Biochemist: The surface for this binder to cover is a patch of strands and adjoining loops on a cupin from Sphingobacterium.

The target sequence is: MKTKTKNTPLSLYTALVFDKNKPLVALILETPMTKELRICLFEGVIIKDHKSPFPIVIHVQEGTMELGVEGDSFAMVKGDLICLEGGVMHNLKALENTIVRLSILKEDKLERVEQVINGN

The starting design, a helical minibinder of 68 residues, is: MSKKSFRKMLKNFLRVAKELDPKVFEEAQKAVKGKKSEKAQLKALAEYAKKNGPKKLRKVAEFYLKKL

Structure prediction before any mutation:
Amino acid sequence: MKTKTKNTPLSLYTALVFDKNKPLVALILETPMTKELRICLFEGVIIKDHKSPFPIVIHVQEGTMELGVEGDSFAMVKGDLICLEGGVMHNLKALENTIVRLSILKEDKLERVEQVINGN
Amino acid sequence: MSKKSFRKMLKNFLRVAKELDPKVFEEAQKAVKGKKSEKAQLKALAEYAKKNGPKKLRKVAEFYLKKL
Repeated sequence: MKTKTKNTPLSLYTALVFDKNKPLVALILETPMTKELRICLFEGVIIKDHKSPFPIVIHVQEGTMELGVEGDSFAMVKGDLICLEGGVMHNLKALENTIVRLSILKEDKLERVEQVINGN
Repeated sequence: MSKKSFRKMLKNFLRVAKELDPKVFEEAQKAVKGKKSEKAQLKALAEYAKKNGPKKLRKVAEFYLKKL
């Protein structure tokens, strides 16, 4: 972890970019306990069914999306968050351009998230 | 796969509708009077919100209508 990012504010909006064909993930902040990722989803972009080996928190910073969880379907809007336990199948679809903050455990890997969004 | 939970979808839609447009939320609740099932209630709410709601709520309503 870079020492310059400690005790200094960061923004989820820095260098914000969307790709109409795929989700774009960036590591924004890393702590001793978590990695805080930003996922930008252009309207209509899908992240197919998958699961994390660890608990995750999905937070909608901007926009509106569908969330599928083990066969249940939810709409999530700005300010909404959900904790999914490890092993819970889920999928996402942006109903408009959407910025998601994804919190994952220290032991989890950014590469796993990248594989999920690219491994369609 | 487990059976769809119209109860969960209805509960989430009501929360989202109230957050996005409390006035449309209150009027949409009148549209569910007399509906016997959660599926029918969800349909009535979503149809009302699609017709009368602001853009974000209309998108949410369309999502739920596709799930029926």

What kind of evidence do we have for each variant?

Structural biologist: Every structure and every effect on binding here is computed, and none is measured in an experiment.

Biochemist: Would the M1Y+K67L variant bind the target better or worse than the starting design?

Structural biologist: Neither; predicted binding is about the same. An aromatic ring replaces the methionine at the binder's N-terminus, and helix 4 trades a positive charge for leucine. Neither design settles convincingly on the target, so there are no reliable contacts to compare. The starting design stays.

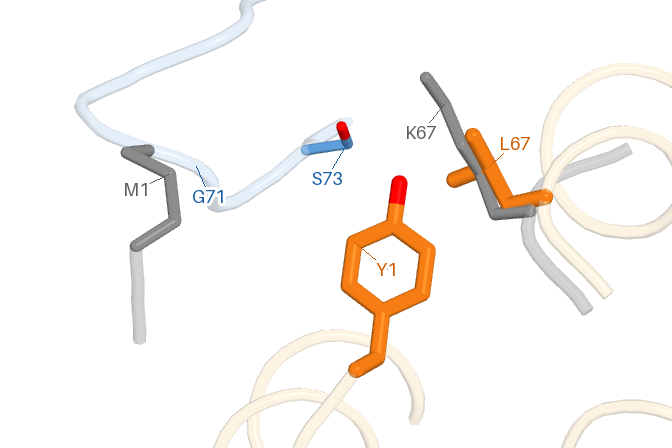
M1Y+K67L near target G71 and S73, with the old binder laid onto the new pose, old side chains in gray, new ones in orange and target residues in blue. Only one of the repeated predictions is pictured each time, with dashes for its possible hydrogen bonds; the description keeps to bonds found in a majority of the models.

Biochemist: Does K59N raise, lower or preserve binding?

Structural biologist: It preserves it, in the prediction. A long, positive side chain on helix 4 becomes a short, neutral amide, and the binder's placement remains uncertain. That says little about what this position could do in a docked binder. The substitution is not kept.

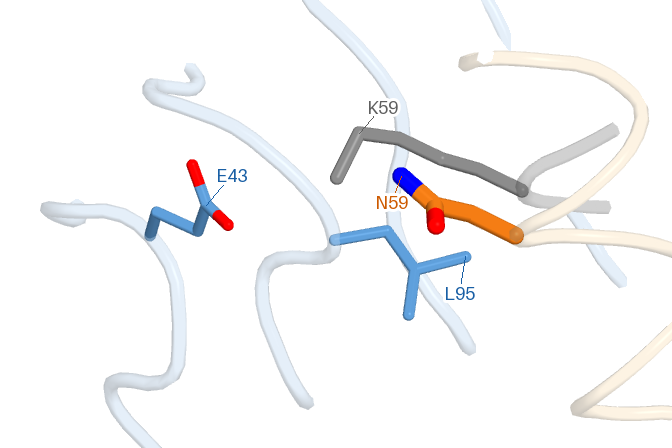
K59N with target E43 and L95.

Biochemist: True or false: F63M would cost the binder some of its binding.

Structural biologist: False; it gains a great deal of predicted binding. With phenylalanine at this helix 4 position, the binder has no well-defined placement. With methionine it docks, and the new side chain lies against target E66, F74, A75 and L95. A flexible, unbranched chain plausibly adapts to this patch more easily than a rigid ring. This becomes the best design so far.

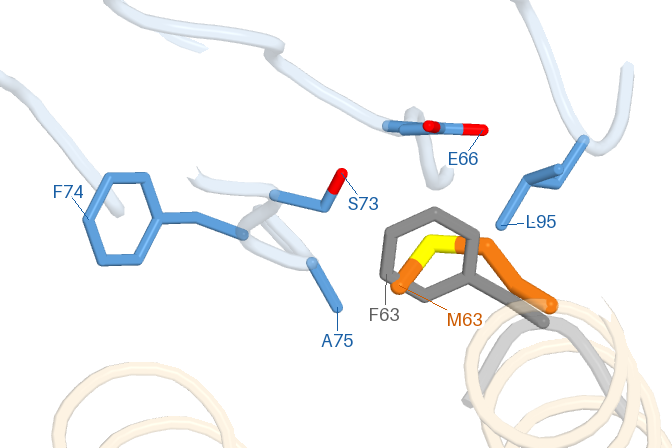
F63M with target E66, S73, F74, A75 and L95.

Biochemist: With that methionine in place, would K56N bind better or worse?

Structural biologist: Worse, by prediction. Binder K56, on helix 4, forms a salt bridge with E96 in a target loop. The asparagine instead hydrogen-bonds to the backbone of target A75 and touches A75 and V77, with the binder in a different pose. I infer that the charge pair helps position the helix, and that the new contacts don't make up for it. The lysine stays.

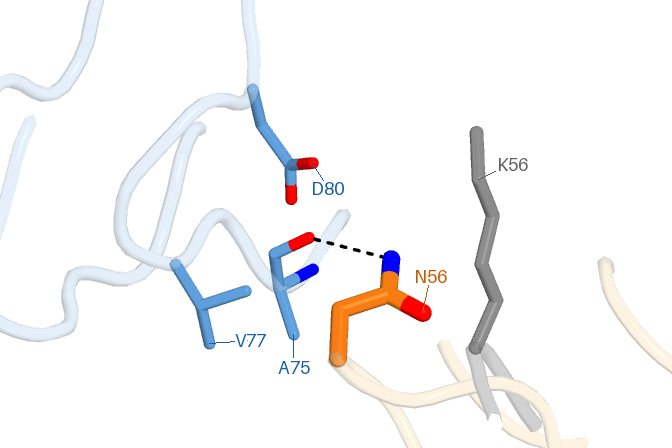
K56N with target A75, V77 and D80, the old binder laid onto the new pose.

Biochemist: Does M9L raise, lower or preserve binding?

Structural biologist: It lowers predicted binding. On helix 1, both methionine and leucine rest against target S73, so the contacts don't explain the loss. Leucine's branched shape may fit less well, but that is a guess. Binder M9 is retained.

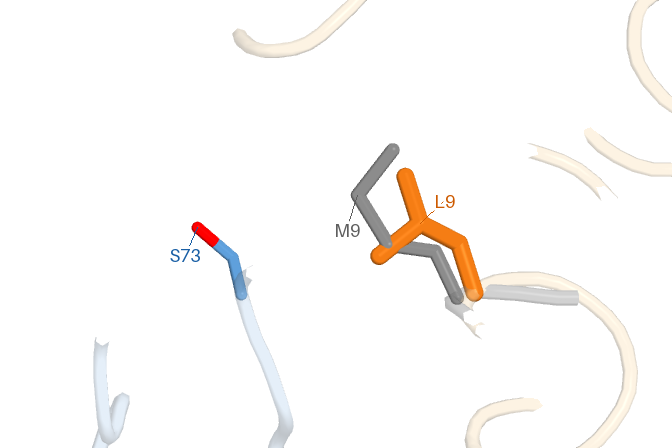
M9L beside target S73.

Biochemist: True or false: S5G would cost some binding.

Structural biologist: False; modelled binding is retained. The serine on helix 1 hydrogen-bonds to target D72, whereas glycine only grazes that residue. This hydrogen bond seems to contribute little. With no gain, the best design so far keeps its serine.

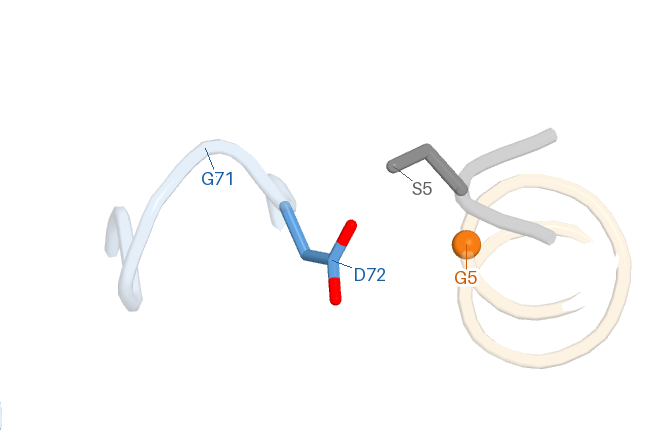
S5G with target G71 and D72.

Biochemist: Would R15M+M63Y bind better or worse than the best design so far?

Structural biologist: Far worse, as computed, and the binder no longer docks reliably. Binder R15, on helix 1, gives up its salt bridge with target D80, while a ring replaces the methionine lying against target E66, F74, A75 and L95. Tyrosine resembles the original phenylalanine, which makes it a suspect, but either substitution could be responsible. Both are dropped.

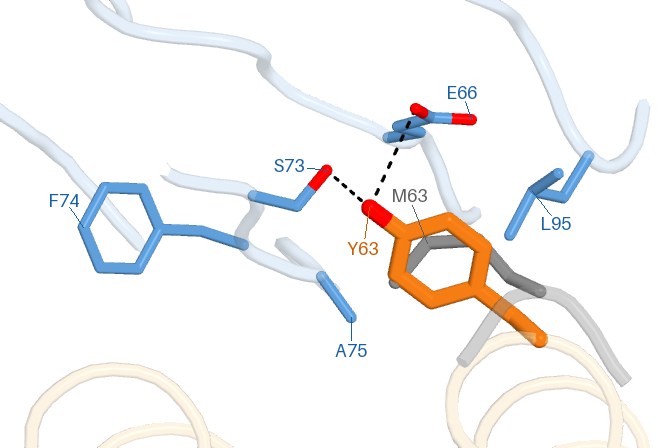
M63Y with target E66, S73, F74, A75 and L95.

Biochemist: Does M63W+Y64T raise, lower or preserve binding?

Structural biologist: It is predicted to lower it. Tryptophan keeps the methionine's partners, reaches target S73 and hydrogen-bonds to target E66. Next door, threonine loses the tyrosine's contact with target A75, including a hydrogen bond to its backbone. Binder M9 and K67 also come away from target S73, although binder K59 now meets target E96. So a large ring at position 63 can dock, at least beside a smaller neighbour, but more contacts at one position need not improve the whole interface. Neither substitution is kept.

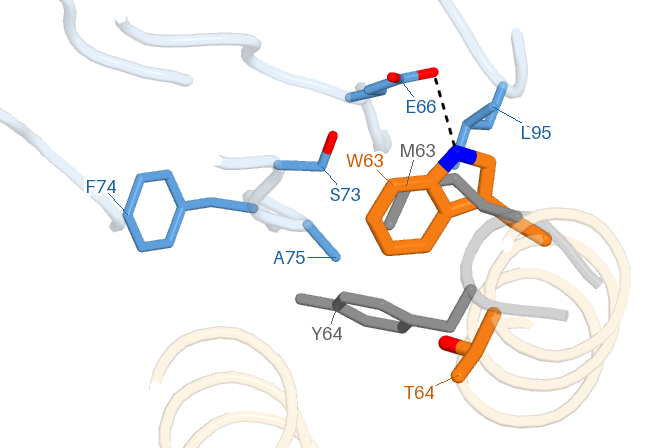
M63W+Y64T with target E66, S73, F74, A75 and L95.

Biochemist: True or false: M9R+R15D would weaken binding.

Structural biologist: True, the predicted loss is large, and no dependable pose remains. Arginine puts a charge where binder M9 rests on target S73. Aspartate replaces the arginine paired with target D80, potentially turning attraction into repulsion. Their shares of the damage can't be separated, and the pair is discarded.

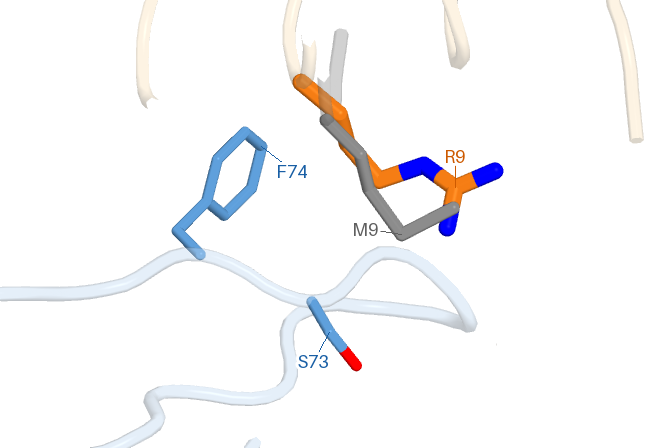
M9R with target S73 and F74.

Biochemist: Would N12W+V16W bind better or worse?

Structural biologist: Far worse in the prediction. Binder N12, on helix 1, lies against target F74 and hydrogen-bonds to the backbone of A75, while binder V16 just brushes target A75 and V77. With two tryptophans, the binder has no clear placement. A small amide suits an exposed strand backbone, and bulky rings on successive helical turns may hold the helix away from it. The best design so far is unchanged.

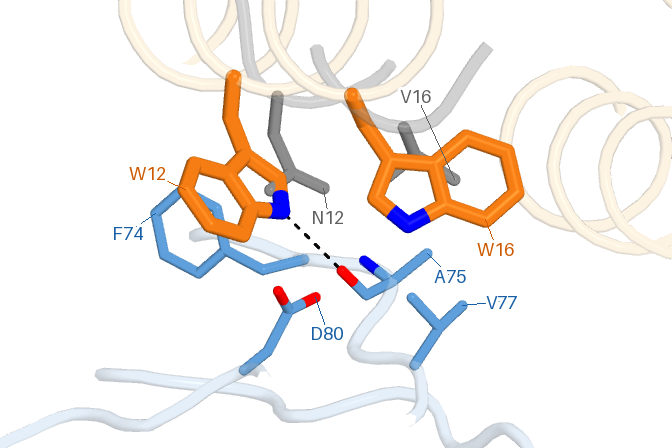
N12W+V16W with target F74, A75, V77 and D80.

Biochemist: Does N12Q+M63F raise, lower or preserve binding?

Structural biologist: It sharply lowers computed binding, and the docking becomes uncertain. Glutamine lengthens the side chain that reaches the backbone of target A75, and phenylalanine undoes the substitution that first let the binder dock. That reversal could explain the loss alone, so we learn little about glutamine. Neither is carried forward.

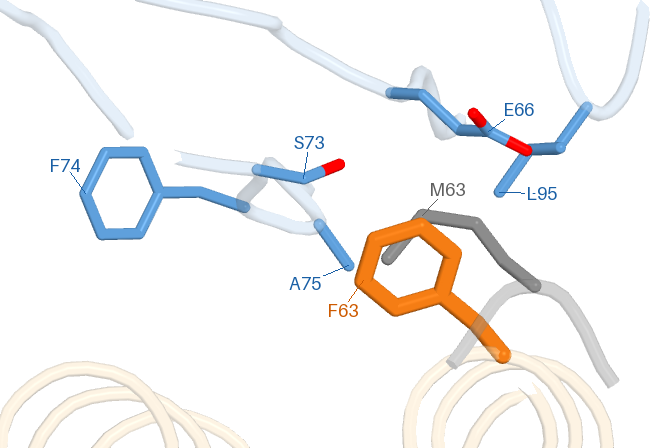
M63F with target E66, S73, F74, A75 and L95.

Biochemist: True or false: Y64F would cost the binder some binding.

Structural biologist: False; it gains predicted binding. Removing the hydroxyl on helix 4 sacrifices the hydrogen bond to the backbone of target A75, and the ring now sits against target F74. Elsewhere, binder S5 bonds to target D72 through backbone instead, and binder K8 loses its salt bridge with that aspartate. A hydrogen bond has to repay the cost of taking its partners out of water, and nonpolar contact between rings may be worth more here. Y64F joins F63M in the best design so far.

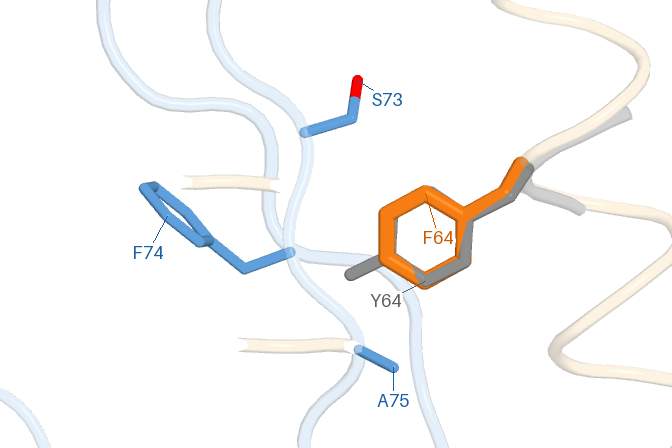
Y64F with target S73, F74 and A75.

Biochemist: Would A40E bind better or worse than that design?

Structural biologist: Neither; it is expected to bind about the same. At this helix 3 position, neither alanine nor glutamate makes lasting contact with the target, which probably explains why the added charge matters so little. The alanine stays.

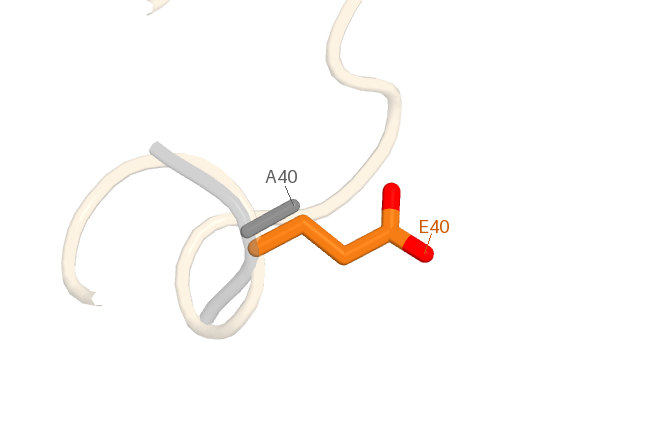
A40E, with no target residue close enough to be drawn.

Biochemist: Does N12Y+K67E raise, lower or preserve binding?

Structural biologist: It greatly lowers modelled binding, leaving no trustworthy pose. Tyrosine replaces the small amide that meets target F74 and the A75 backbone. Binder K67 touches target S73 and forms a salt bridge with target E66, so glutamate there would set acid against acid. Crowding, repulsion or both could be at work, and the variant is set aside.

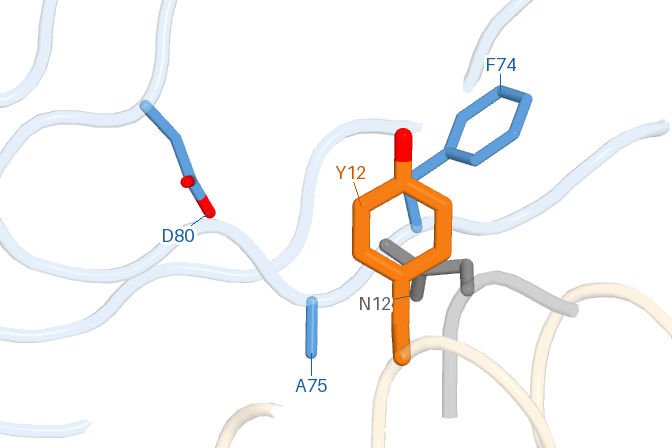
N12Y with target F74, A75 and D80.

Biochemist: True or false: E38F+M63V would cost some binding.

Structural biologist: False; predicted binding improves. Position 38, on helix 3, has no persistent target contact before or after. At position 63, methionine touches target E66 and A75 in this background, while valine touches only E66. Around it the interface adjusts: binder K66 takes over from K67 in the salt bridge with target E66, and binder S5 and K8 regain their earlier hydrogen bond and salt bridge with target D72. Compact valine may let the helices seat better, though no variant separates it from E38F. Both enter the best design so far.

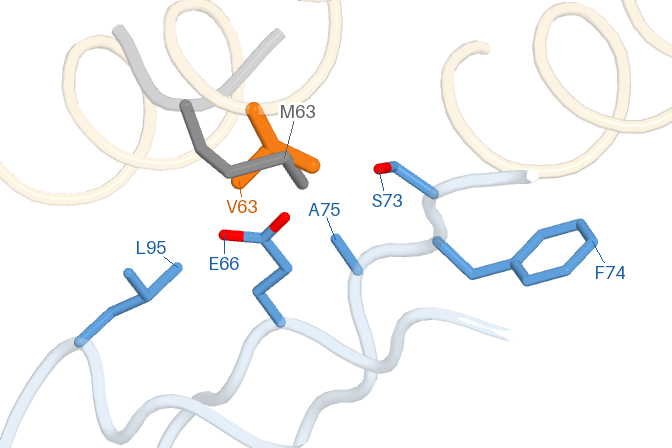
M63V with target E66, S73, F74, A75 and L95.

Biochemist: Would V60E bind better or worse than this design?

Structural biologist: Far worse, according to the prediction. Binder V60, on helix 4, rests against target A75, a good match of small nonpolar groups. With glutamate, the binder finds no convincing position. The likely cause is a charge pressed against a methyl group, on a surface already bordered by acids. The valine stays.

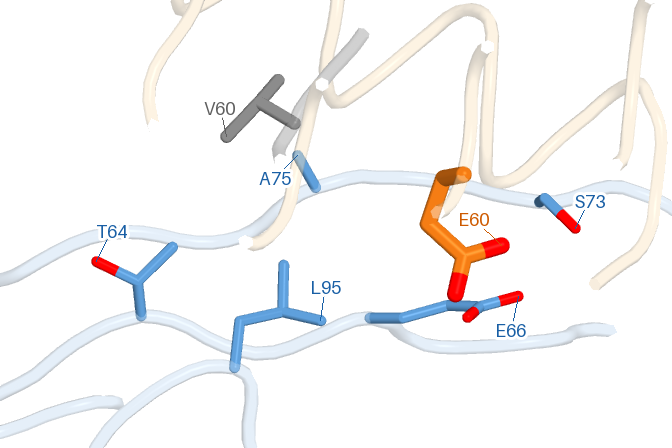
V60E with target T64, E66, S73, A75 and L95, the variant laid onto the earlier design's pose.

Biochemist: Does S5R+K8L raise, lower or preserve binding?

Structural biologist: It lowers predicted binding by a wide margin. In place of serine's hydrogen bond, arginine forms a salt bridge with target D72, lies against it and bonds to the backbone of target G71. Meanwhile, leucine loses the lysine's salt bridge with target D72 and most of its contact with target F74. Since Y64F improves the design while losing that same bridge, the lost contact with F74 may matter more, or arginine may carry a cost that the contacts don't show. Neither is kept.

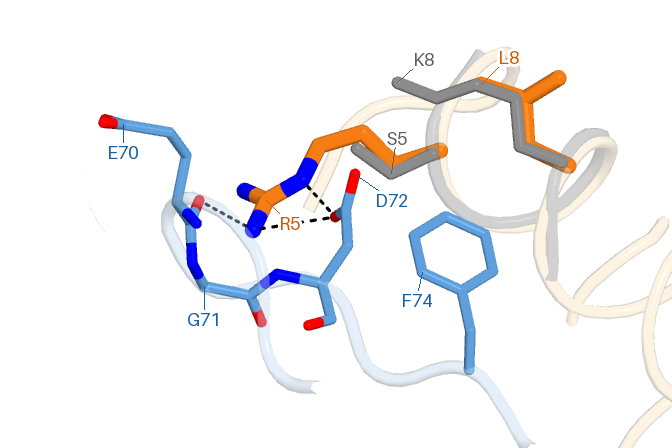
S5R+K8L with target E70, G71, D72 and F74.

Biochemist: True or false: K8N+N12Q would cost some binding.

Structural biologist: True, much of the computed binding is lost, along with any reliable placement. Asparagine lacks the charge and reach with which binder K8 engages target D72 and F74. Glutamine keeps the amide of binder N12, but its extra carbon may misalign it with the backbone of target A75. Either could be to blame, and both are dropped.

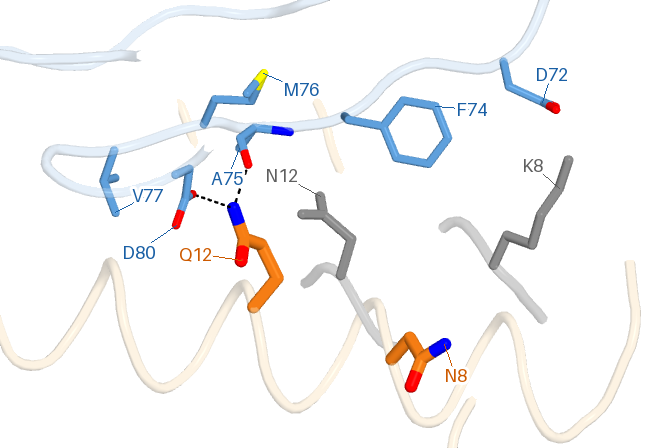
K8N+N12Q with target D72, F74, A75, M76, V77 and D80.

Biochemist: Which design is the best overall?

Structural biologist: The one carrying E38F+F63V+Y64F relative to the start. It is predicted to bind far better than the starting design, with a confidently modelled interface formed by helices 1 and 4.

Its sequence is: MSKKSFRKMLKNFLRVAKELDPKVFEEAQKAVKGKKSFKAQLKALAEYAKKNGPKKLRKVAEVFLKKL

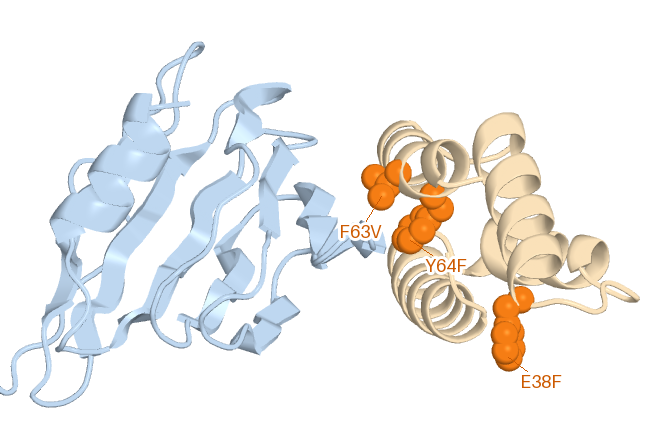
The whole final complex, with the target in pale blue, the binder in pale orange and the side chains that differ from the start as orange spheres.

Biochemist: So what does this target want from a binder?

Structural biologist: The predictions favor a closely fitted, mostly nonpolar centre over the target strand carrying S73, F74 and A75. On binder helix 4, that means valine at 60, phenylalanine over tyrosine at 64, and a non-aromatic side chain at 63, either methionine or, alongside E38F, valine. On helix 1, they favor methionine over leucine at 9, and asparagine at 12 to meet the strand's backbone.

Around that centre, they favor positive side chains facing the target's acids: binder K8 with target D72, R15 with D80, and K56 with E96. In the final model, binder K59 and K66 also pair with target E43 and E66. The case for binder positions 8, 12 and 15 is less direct, because they change only in paired substitutions. Binder position 5 tolerates glycine, and position 40 tolerates glutamate.

The predictions disfavor an acid at binder position 60. With the same caution about pairs, they also argue against acids at 15 or 67, larger side chains at 12, and giving up the lysine at 8 that reaches both D72 and F74 on the target.